# Mutating a minibinder against a Corynebacterium DUF4333 protein

The target is a DUF4333 domain-containing protein from Corynebacterium.

Target sequence: MRRRLMPAVLAGTLLVSGLSGCSLFGSSVSQDEVEDIISDKVGEAEDVRCKGDLEGEEDAKQTCAIQREDGDWLEFDIVVTKVDGDTVEFEPEDEQTPLDGEPDY

Starting binder sequence: SRRHRRQRVKIENDNGEVFEVEVDVDNSMRDLTQFIEELAGDDDNVTIELRWKVVLRRDGTYEDIYTRRVIRRTDGGVTVTTYRAVVRQRRRRR

The predicted pose of the binder on its target:
């Protein structure tokens, strides 16, 4: 596909981004990144797990769980509240659910 | 245990009071919560609500925005003081 002299304006920056939907930087936060960010906040948590990626789309949700120092797990959702060209904002929802054990994810 | 990175963080409440505290950026939620608990006391009449939000940039830097609502019940009614702090973070490369 490498045509020799491609138009310089092929720079995808000019247009639209709705190209590939997975892991689009401006649009998605990987599972590992979400887990790392949450882990940094809860310091004393033993583990953090999320079911998957957080899509970079307003109102997108992802389910995560943290393991507390006593070994119990709490499950909660995070929600994207704002998406800007270079930023994604997200926060936890208020409801937290104790799990009977390790999350199945 | 290694020395953690520390950051001076301003905490401002809705009465215009400003405090400065050093936090471990890897435990900022804990450190900020402890500071607010010390201000509020451990009275049974006090409840502290904790919220966080993340503003993640494409380059992997992000800000943690912490909000704490201190709800104090007294014979004269209920008072609520809201504290807000912003901690700047860099995603660790592991």

All structures and binding effects described here are predicted by computation rather than measured in the laboratory.

Trial 1. Engineered into the starting design, the R58A mutation is predicted to preserve binding. The binder's loop residue Arg58 lies against target Phe25 and hydrogen-bonds to the backbone of target Gly85. Alanine gives up both but keeps the main-chain hydrogen bond to target Asp86, suggesting that the long side chain is dispensable. Only improvements are carried forward, so the starting design remains the parent, the best design so far.

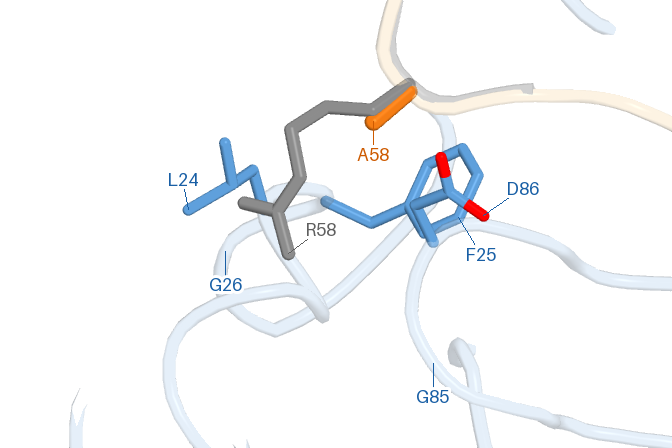
R58A near target Phe25, Gly85 and Asp86, with the old side chain gray, the new one orange and target residues blue. The close-ups each come from a single predicted structure, whose polar contacts are dashed; only those that persist from model to model count as bonds in the text.

Trial 2. Next to be evaluated is R91Y, and the resulting binder is modelled to be about as tight as the parent. In a loop near the binder's C-terminus, Arg91 forms a salt bridge with Glu33 of the target helix. Tyrosine rests against both Glu33 and Asp36, and this broader contact may offset the lost charge pair.

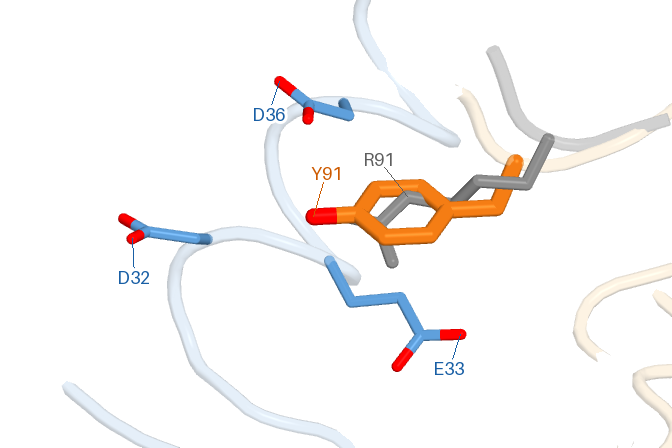
R91Y beside target Asp32, Glu33 and Asp36.

Trial 3. Consider L56R, which tends to leave predicted binding alone. Leu56, in the binder's third strand, covers target Val29 and Ile37 and shares a backbone hydrogen bond with target Val88. Arginine, with its long aliphatic stem, keeps these contacts and adds a salt bridge to Glu33, for no net benefit.

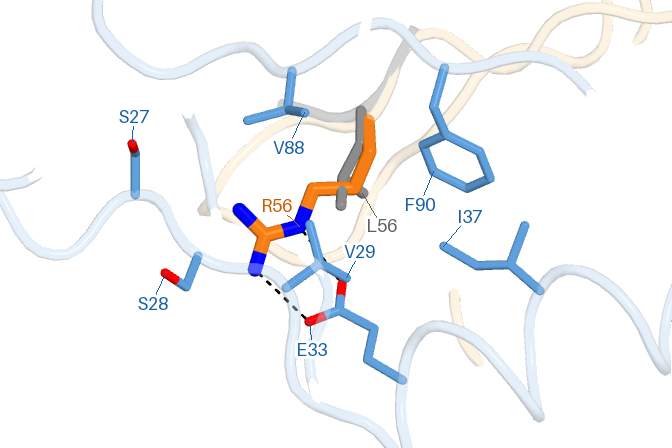
L56R among target Val29, Glu33, Ile37 and Val88.

Trial 4. Introduced into the parent, L56I loosens predicted binding and is discarded. Isoleucine retains leucine's contacts and also reaches target Phe90, while elsewhere binder Met29 leaves target Lys41 and binder Asp64 and Tyr66 gain contacts with it. These changes do not readily explain the loss, though a side chain branched next to the backbone may fit poorly here.

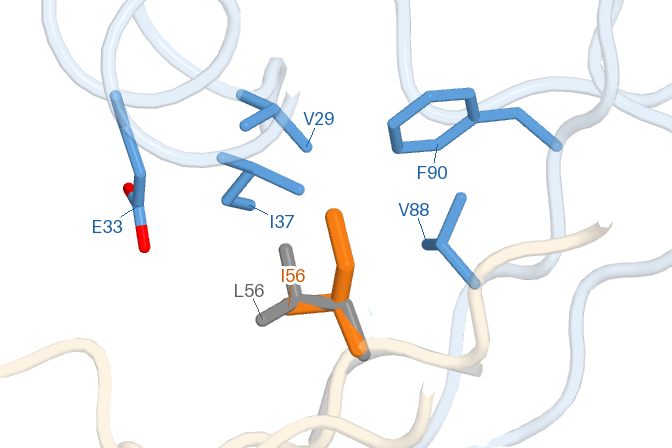
L56I with target Val29, Ile37, Val88 and Phe90.

Trial 5. The mutation under evaluation is R68F, and it yields a tighter predicted binder, which becomes the parent. Position 68 lies in the binder's fourth strand, where neither arginine nor phenylalanine holds a lasting contact with the target. Any effect is presumably indirect, perhaps through the stability of the binder's own sheet.

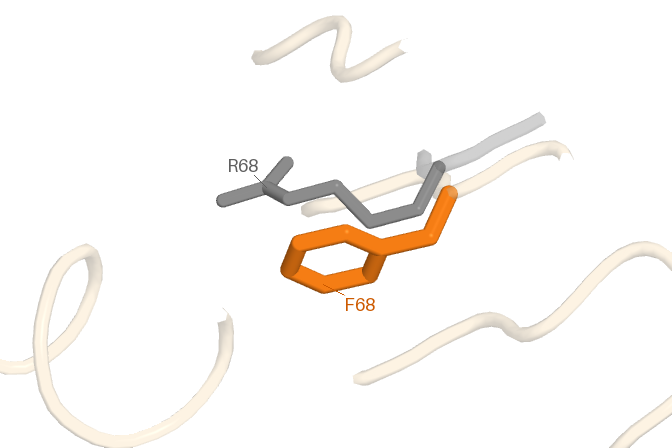
R68F, with no target residue close enough to be drawn.

Trial 6. Take D26I/L56A, which leaves computed binding about the same. Isoleucine removes a binder loop carboxylate from the vicinity of the similarly charged target Asp40, leans against that residue and forms a backbone hydrogen bond with target Gly43. Ala56 abandons target Val29 and Ile37 but stays bonded to Val88. A gain may cancel a loss, or both may be minor. Neither mutation is kept.

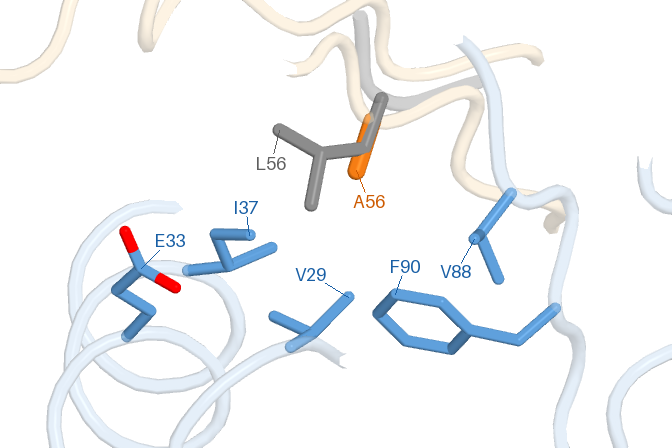
L56A facing target Val29, Ile37 and Val88.

Trial 7. Built into the parent, N27E is expected to maintain binding. The binder's loop residue Asn27 only grazes target Asp40, Val42 and Gly43. Glutamate brings a negative charge near target Glu44, and the binder settles into a different position, possibly accommodating the repulsion.

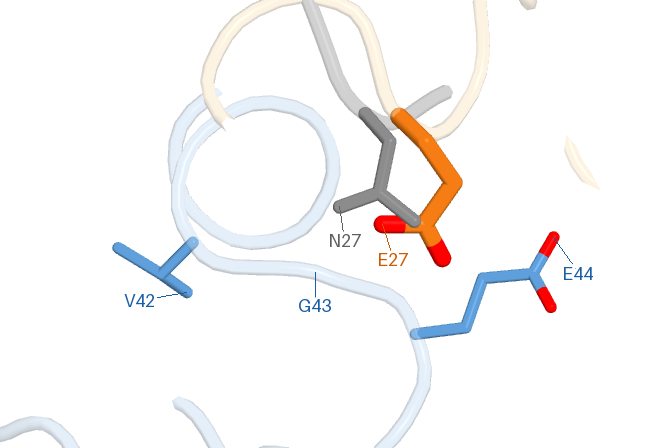
N27E near target Val42, Gly43 and Glu44.

Trial 8. Here D26N/V54I is evaluated, and the result is predicted to bind more tightly than the parent, which it replaces. Asn26 removes the like charge near target Asp40, and the adjacent binder residues Asn27 and Ser28 gain backbone hydrogen bonds to target Asp40 and Lys41, although binder Tyr62 loses its bond to Asp40. In the third strand, Ile54 keeps valine's contacts with target Ile37 and Phe90, including the backbone bond to Phe90, and offers more hydrophobic bulk. Reduced repulsion and fuller packing are both plausible, and neither mutation can be credited alone.

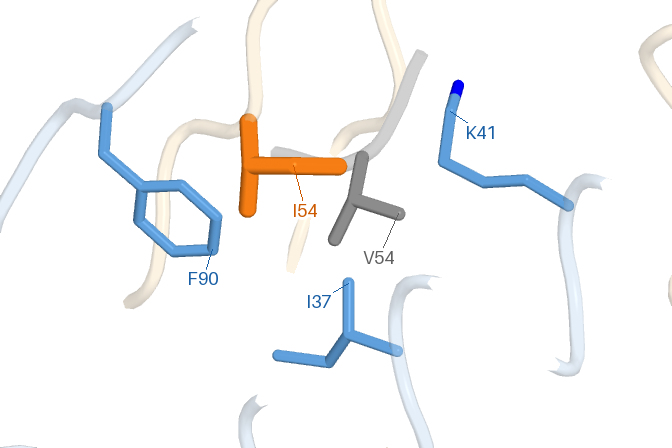
V54I with target Ile37, Lys41 and Phe90.

Trial 9. Consider R58A in this new parent, where it makes little difference to predicted binding. The binder moves on the target, and of arginine's contacts with target Phe25, Gly85 and Asp86, only the backbone bond to Asp86 survives. Again the main chain seems sufficient.

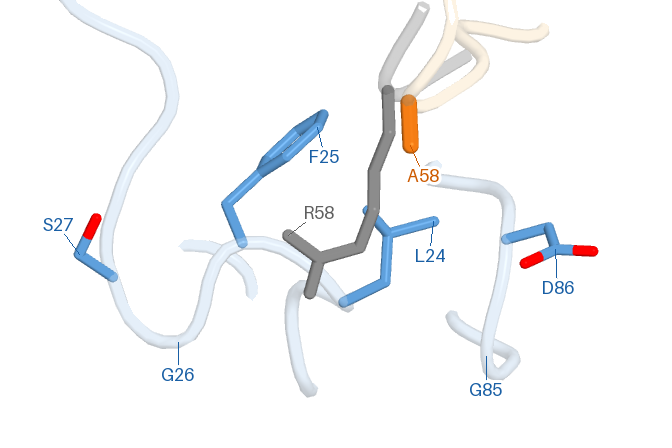
R58A beside target Phe25, Gly85 and Asp86.

Trial 10. Engineered into the parent, V25E/R91Y preserves modelled binding. Binder loop position 25 merely brushes target Asp40 with either side chain. Tyr91 exchanges the salt bridge to target Glu33 for a hydrogen bond to Asp36, while binder Arg92 loses its bridges to Asp36 and Asp40 and binder Arg94 picks up Asp40. The arginine-rich tail appears able to swap partners along this acidic helix.

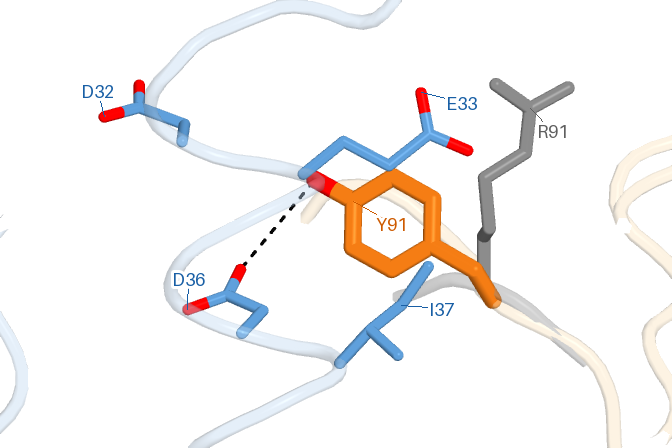
R91Y alongside target Asp32, Glu33, Asp36 and Ile37.

Trial 11. With R2K under evaluation, the binder is predicted to be about as tight as the parent. The exchange conserves positive charge in the binder's N-terminal loop, and neither residue engages the target consistently.

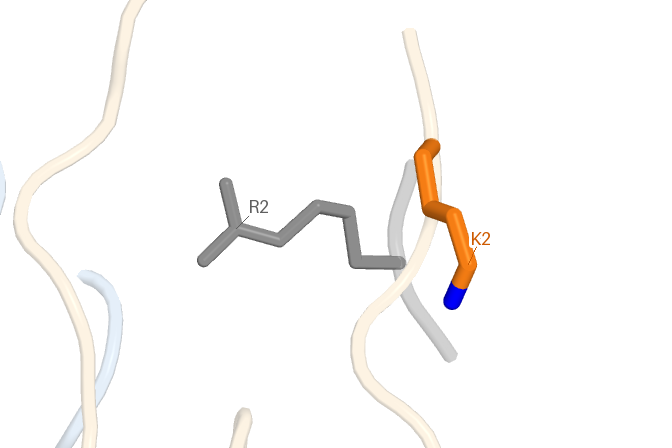
R2K, with the old binder laid onto the new pose and no target residue close enough to be drawn.

Trial 12. Consider S28T/D64V, which tends to worsen predicted binding and is not kept. Both binder positions serve target Lys41: Ser28, in the first helix, through a backbone hydrogen bond, and Asp64, in the fourth strand, through a salt bridge. Thr28 loses its contact, and Val64 touches the lysine but cannot balance its charge. The binder shifts, and its Asn27 and Met29 also lose backbone bonds to the target. New contacts from binder Trp52, Tyr62 and Gln89 apparently do not compensate. Either mutation, or both, could be responsible.

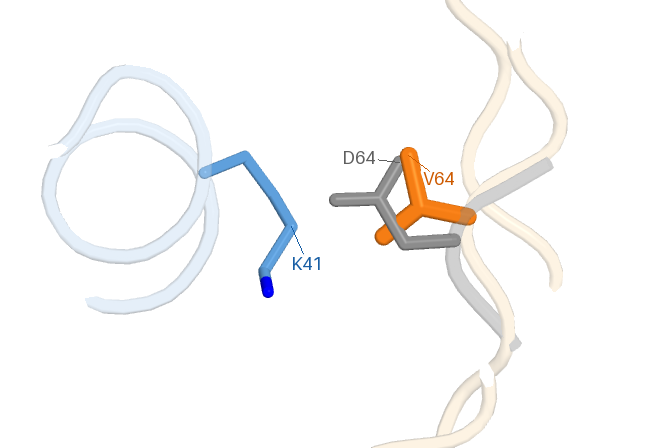
D64V next to target Lys41.

Trial 13. Placed in the parent's third strand, I48V/R57Y is computed to preserve binding. Position 48 stays clear of the target. Arg57 only skims target Asp86 and Thr87, whereas tyrosine lies against Thr87, but binder Leu56 loses touch with target Ile37. The exchange appears roughly even.

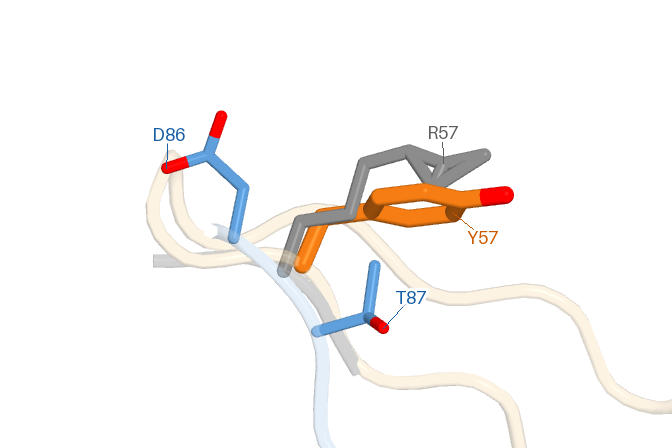
R57Y near target Asp86 and Thr87.

Trial 14. Now V25E is evaluated alone, and predicted binding is much like the parent's. Valine and glutamate both make only glancing contact with target Asp40, probably too little for the added negative charge to matter.

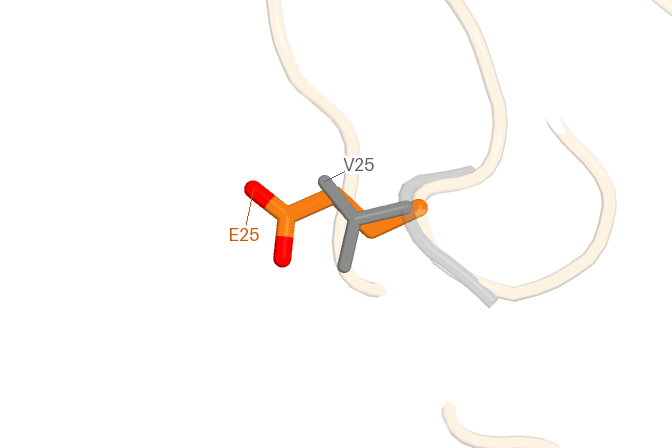
V25E, with no target residue close enough to be drawn.

Trial 15. Take D42W/R91N, which is expected to leave binding about where it was. Binder loop position 42 makes no persistent target contact before or after. Asn91 replaces the salt bridge to target Glu33 with a hydrogen bond. Binder Arg93 gains a bridge to target Asp32 as Arg94 loses one to Asp36, again suggesting interchangeable charge pairs.

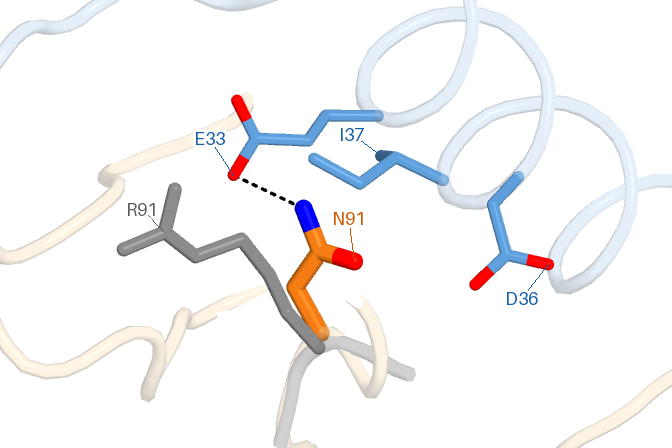
R91N with target Glu33, Asp36 and Ile37.

Trial 16. Introduced into the parent, D59S maintains predicted binding. Neither side chain at this binder loop position has a stable partner on the target. Binder Val55 loses contact with target Thr87, with no evident penalty.

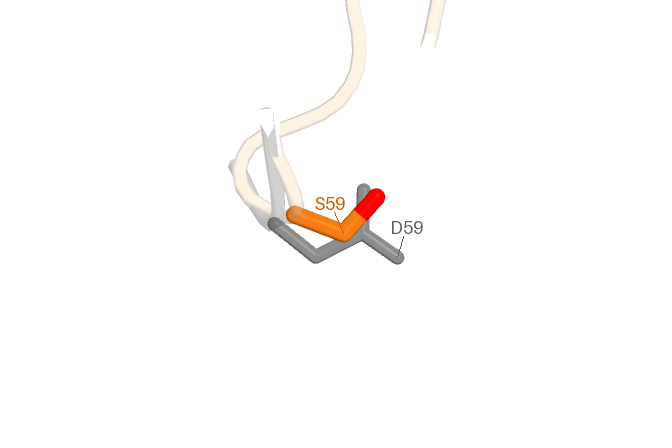
D59S, with no target residue close enough to be drawn.

Trial 17. It is R58M that is evaluated here, giving a binder modelled to be about as tight as the parent. Methionine reproduces arginine's packing against target Phe25 and Asp86 and keeps the backbone bond. The hydrogen bond to Gly85 disappears and seems to contribute little.

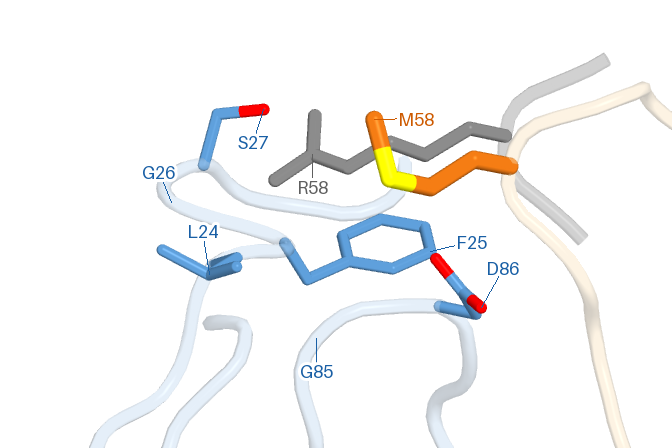
R58M against target Phe25, Gly85 and Asp86.

Trial 18. Consider S1G/R58L, which tends to leave computed binding alone. The binder's first residue has no regular target contact in either form. Leu58 behaves like methionine, touching target Phe25 and Asp86 while forgoing the Gly85 bond. Every residue tried here retains the backbone bond to Asp86, which may explain the tolerance.

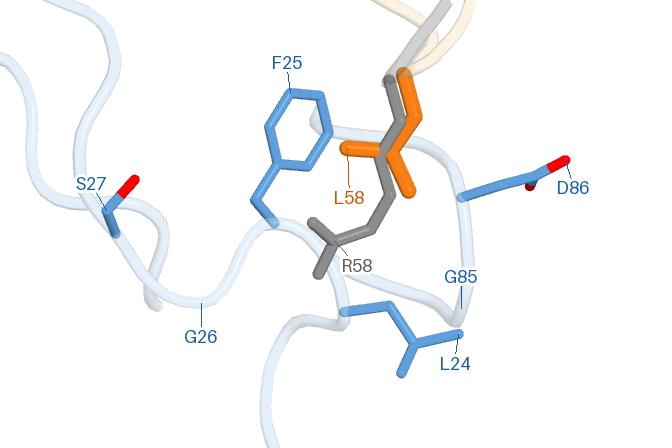
R58L near target Phe25, Gly85 and Asp86.

The best design overall is that of trial 8, carrying D26N/V54I/R68F. It is predicted to bind far better than the starting design, and its interface is modelled with confidence.

Final binder sequence: SRRHRRQRVKIENDNGEVFEVEVDVNNSMRDLTQFIEELAGDDDNVTIELRWKIVLRRDGTYEDIYTFRVIRRTDGGVTVTTYRAVVRQRRRRR

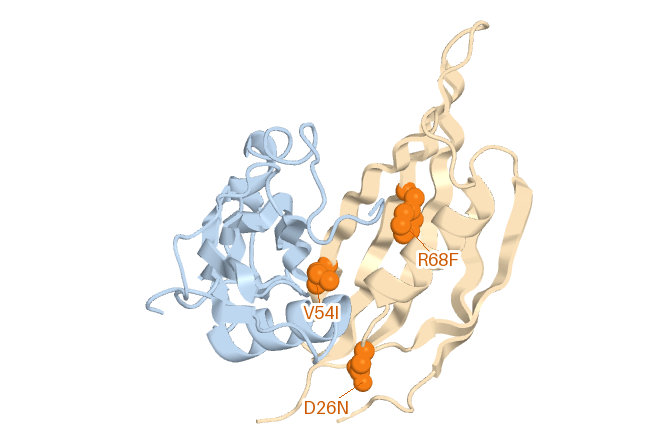
The final complex, with the target pale blue, the binder pale orange and side chains that differ from the start shown as orange spheres.

The predictions favor a binder that pairs a strand with the target's, with backbone hydrogen bonds from binder positions 54, 56 and 58 to target Phe90, Val88 and Asp86. Binder Trp52, Ile54, Leu56 and Tyr62 supply hydrophobic cover for the patch formed by target Val29, Ile37, Phe90 and Pro92, while binder Lys53 pairs with target Glu89. Position 56 accepts leucine or arginine, but isoleucine is best avoided. Position 58 accepts varied side chains. Away from the interface, phenylalanine is preferred to arginine at binder position 68.

At the end of the target helix, the favored design bonds the backbone of binder residues 27 to 29 to target Asp40 and Lys41, and meets Lys41 with the carboxylate of binder Asp64 and the hydroxyl of Tyr66. Changing Ser28 and Asp64 together, to threonine and valine, is disfavored. The best design also has a neutral residue at binder position 26, though that contribution is not isolated. Finally, the acidic helix face of target Asp32, Glu33, Asp36 and Asp40 is met by the binder's C-terminal arginines, among which Arg91 can give way to tyrosine or asparagine with little predicted cost.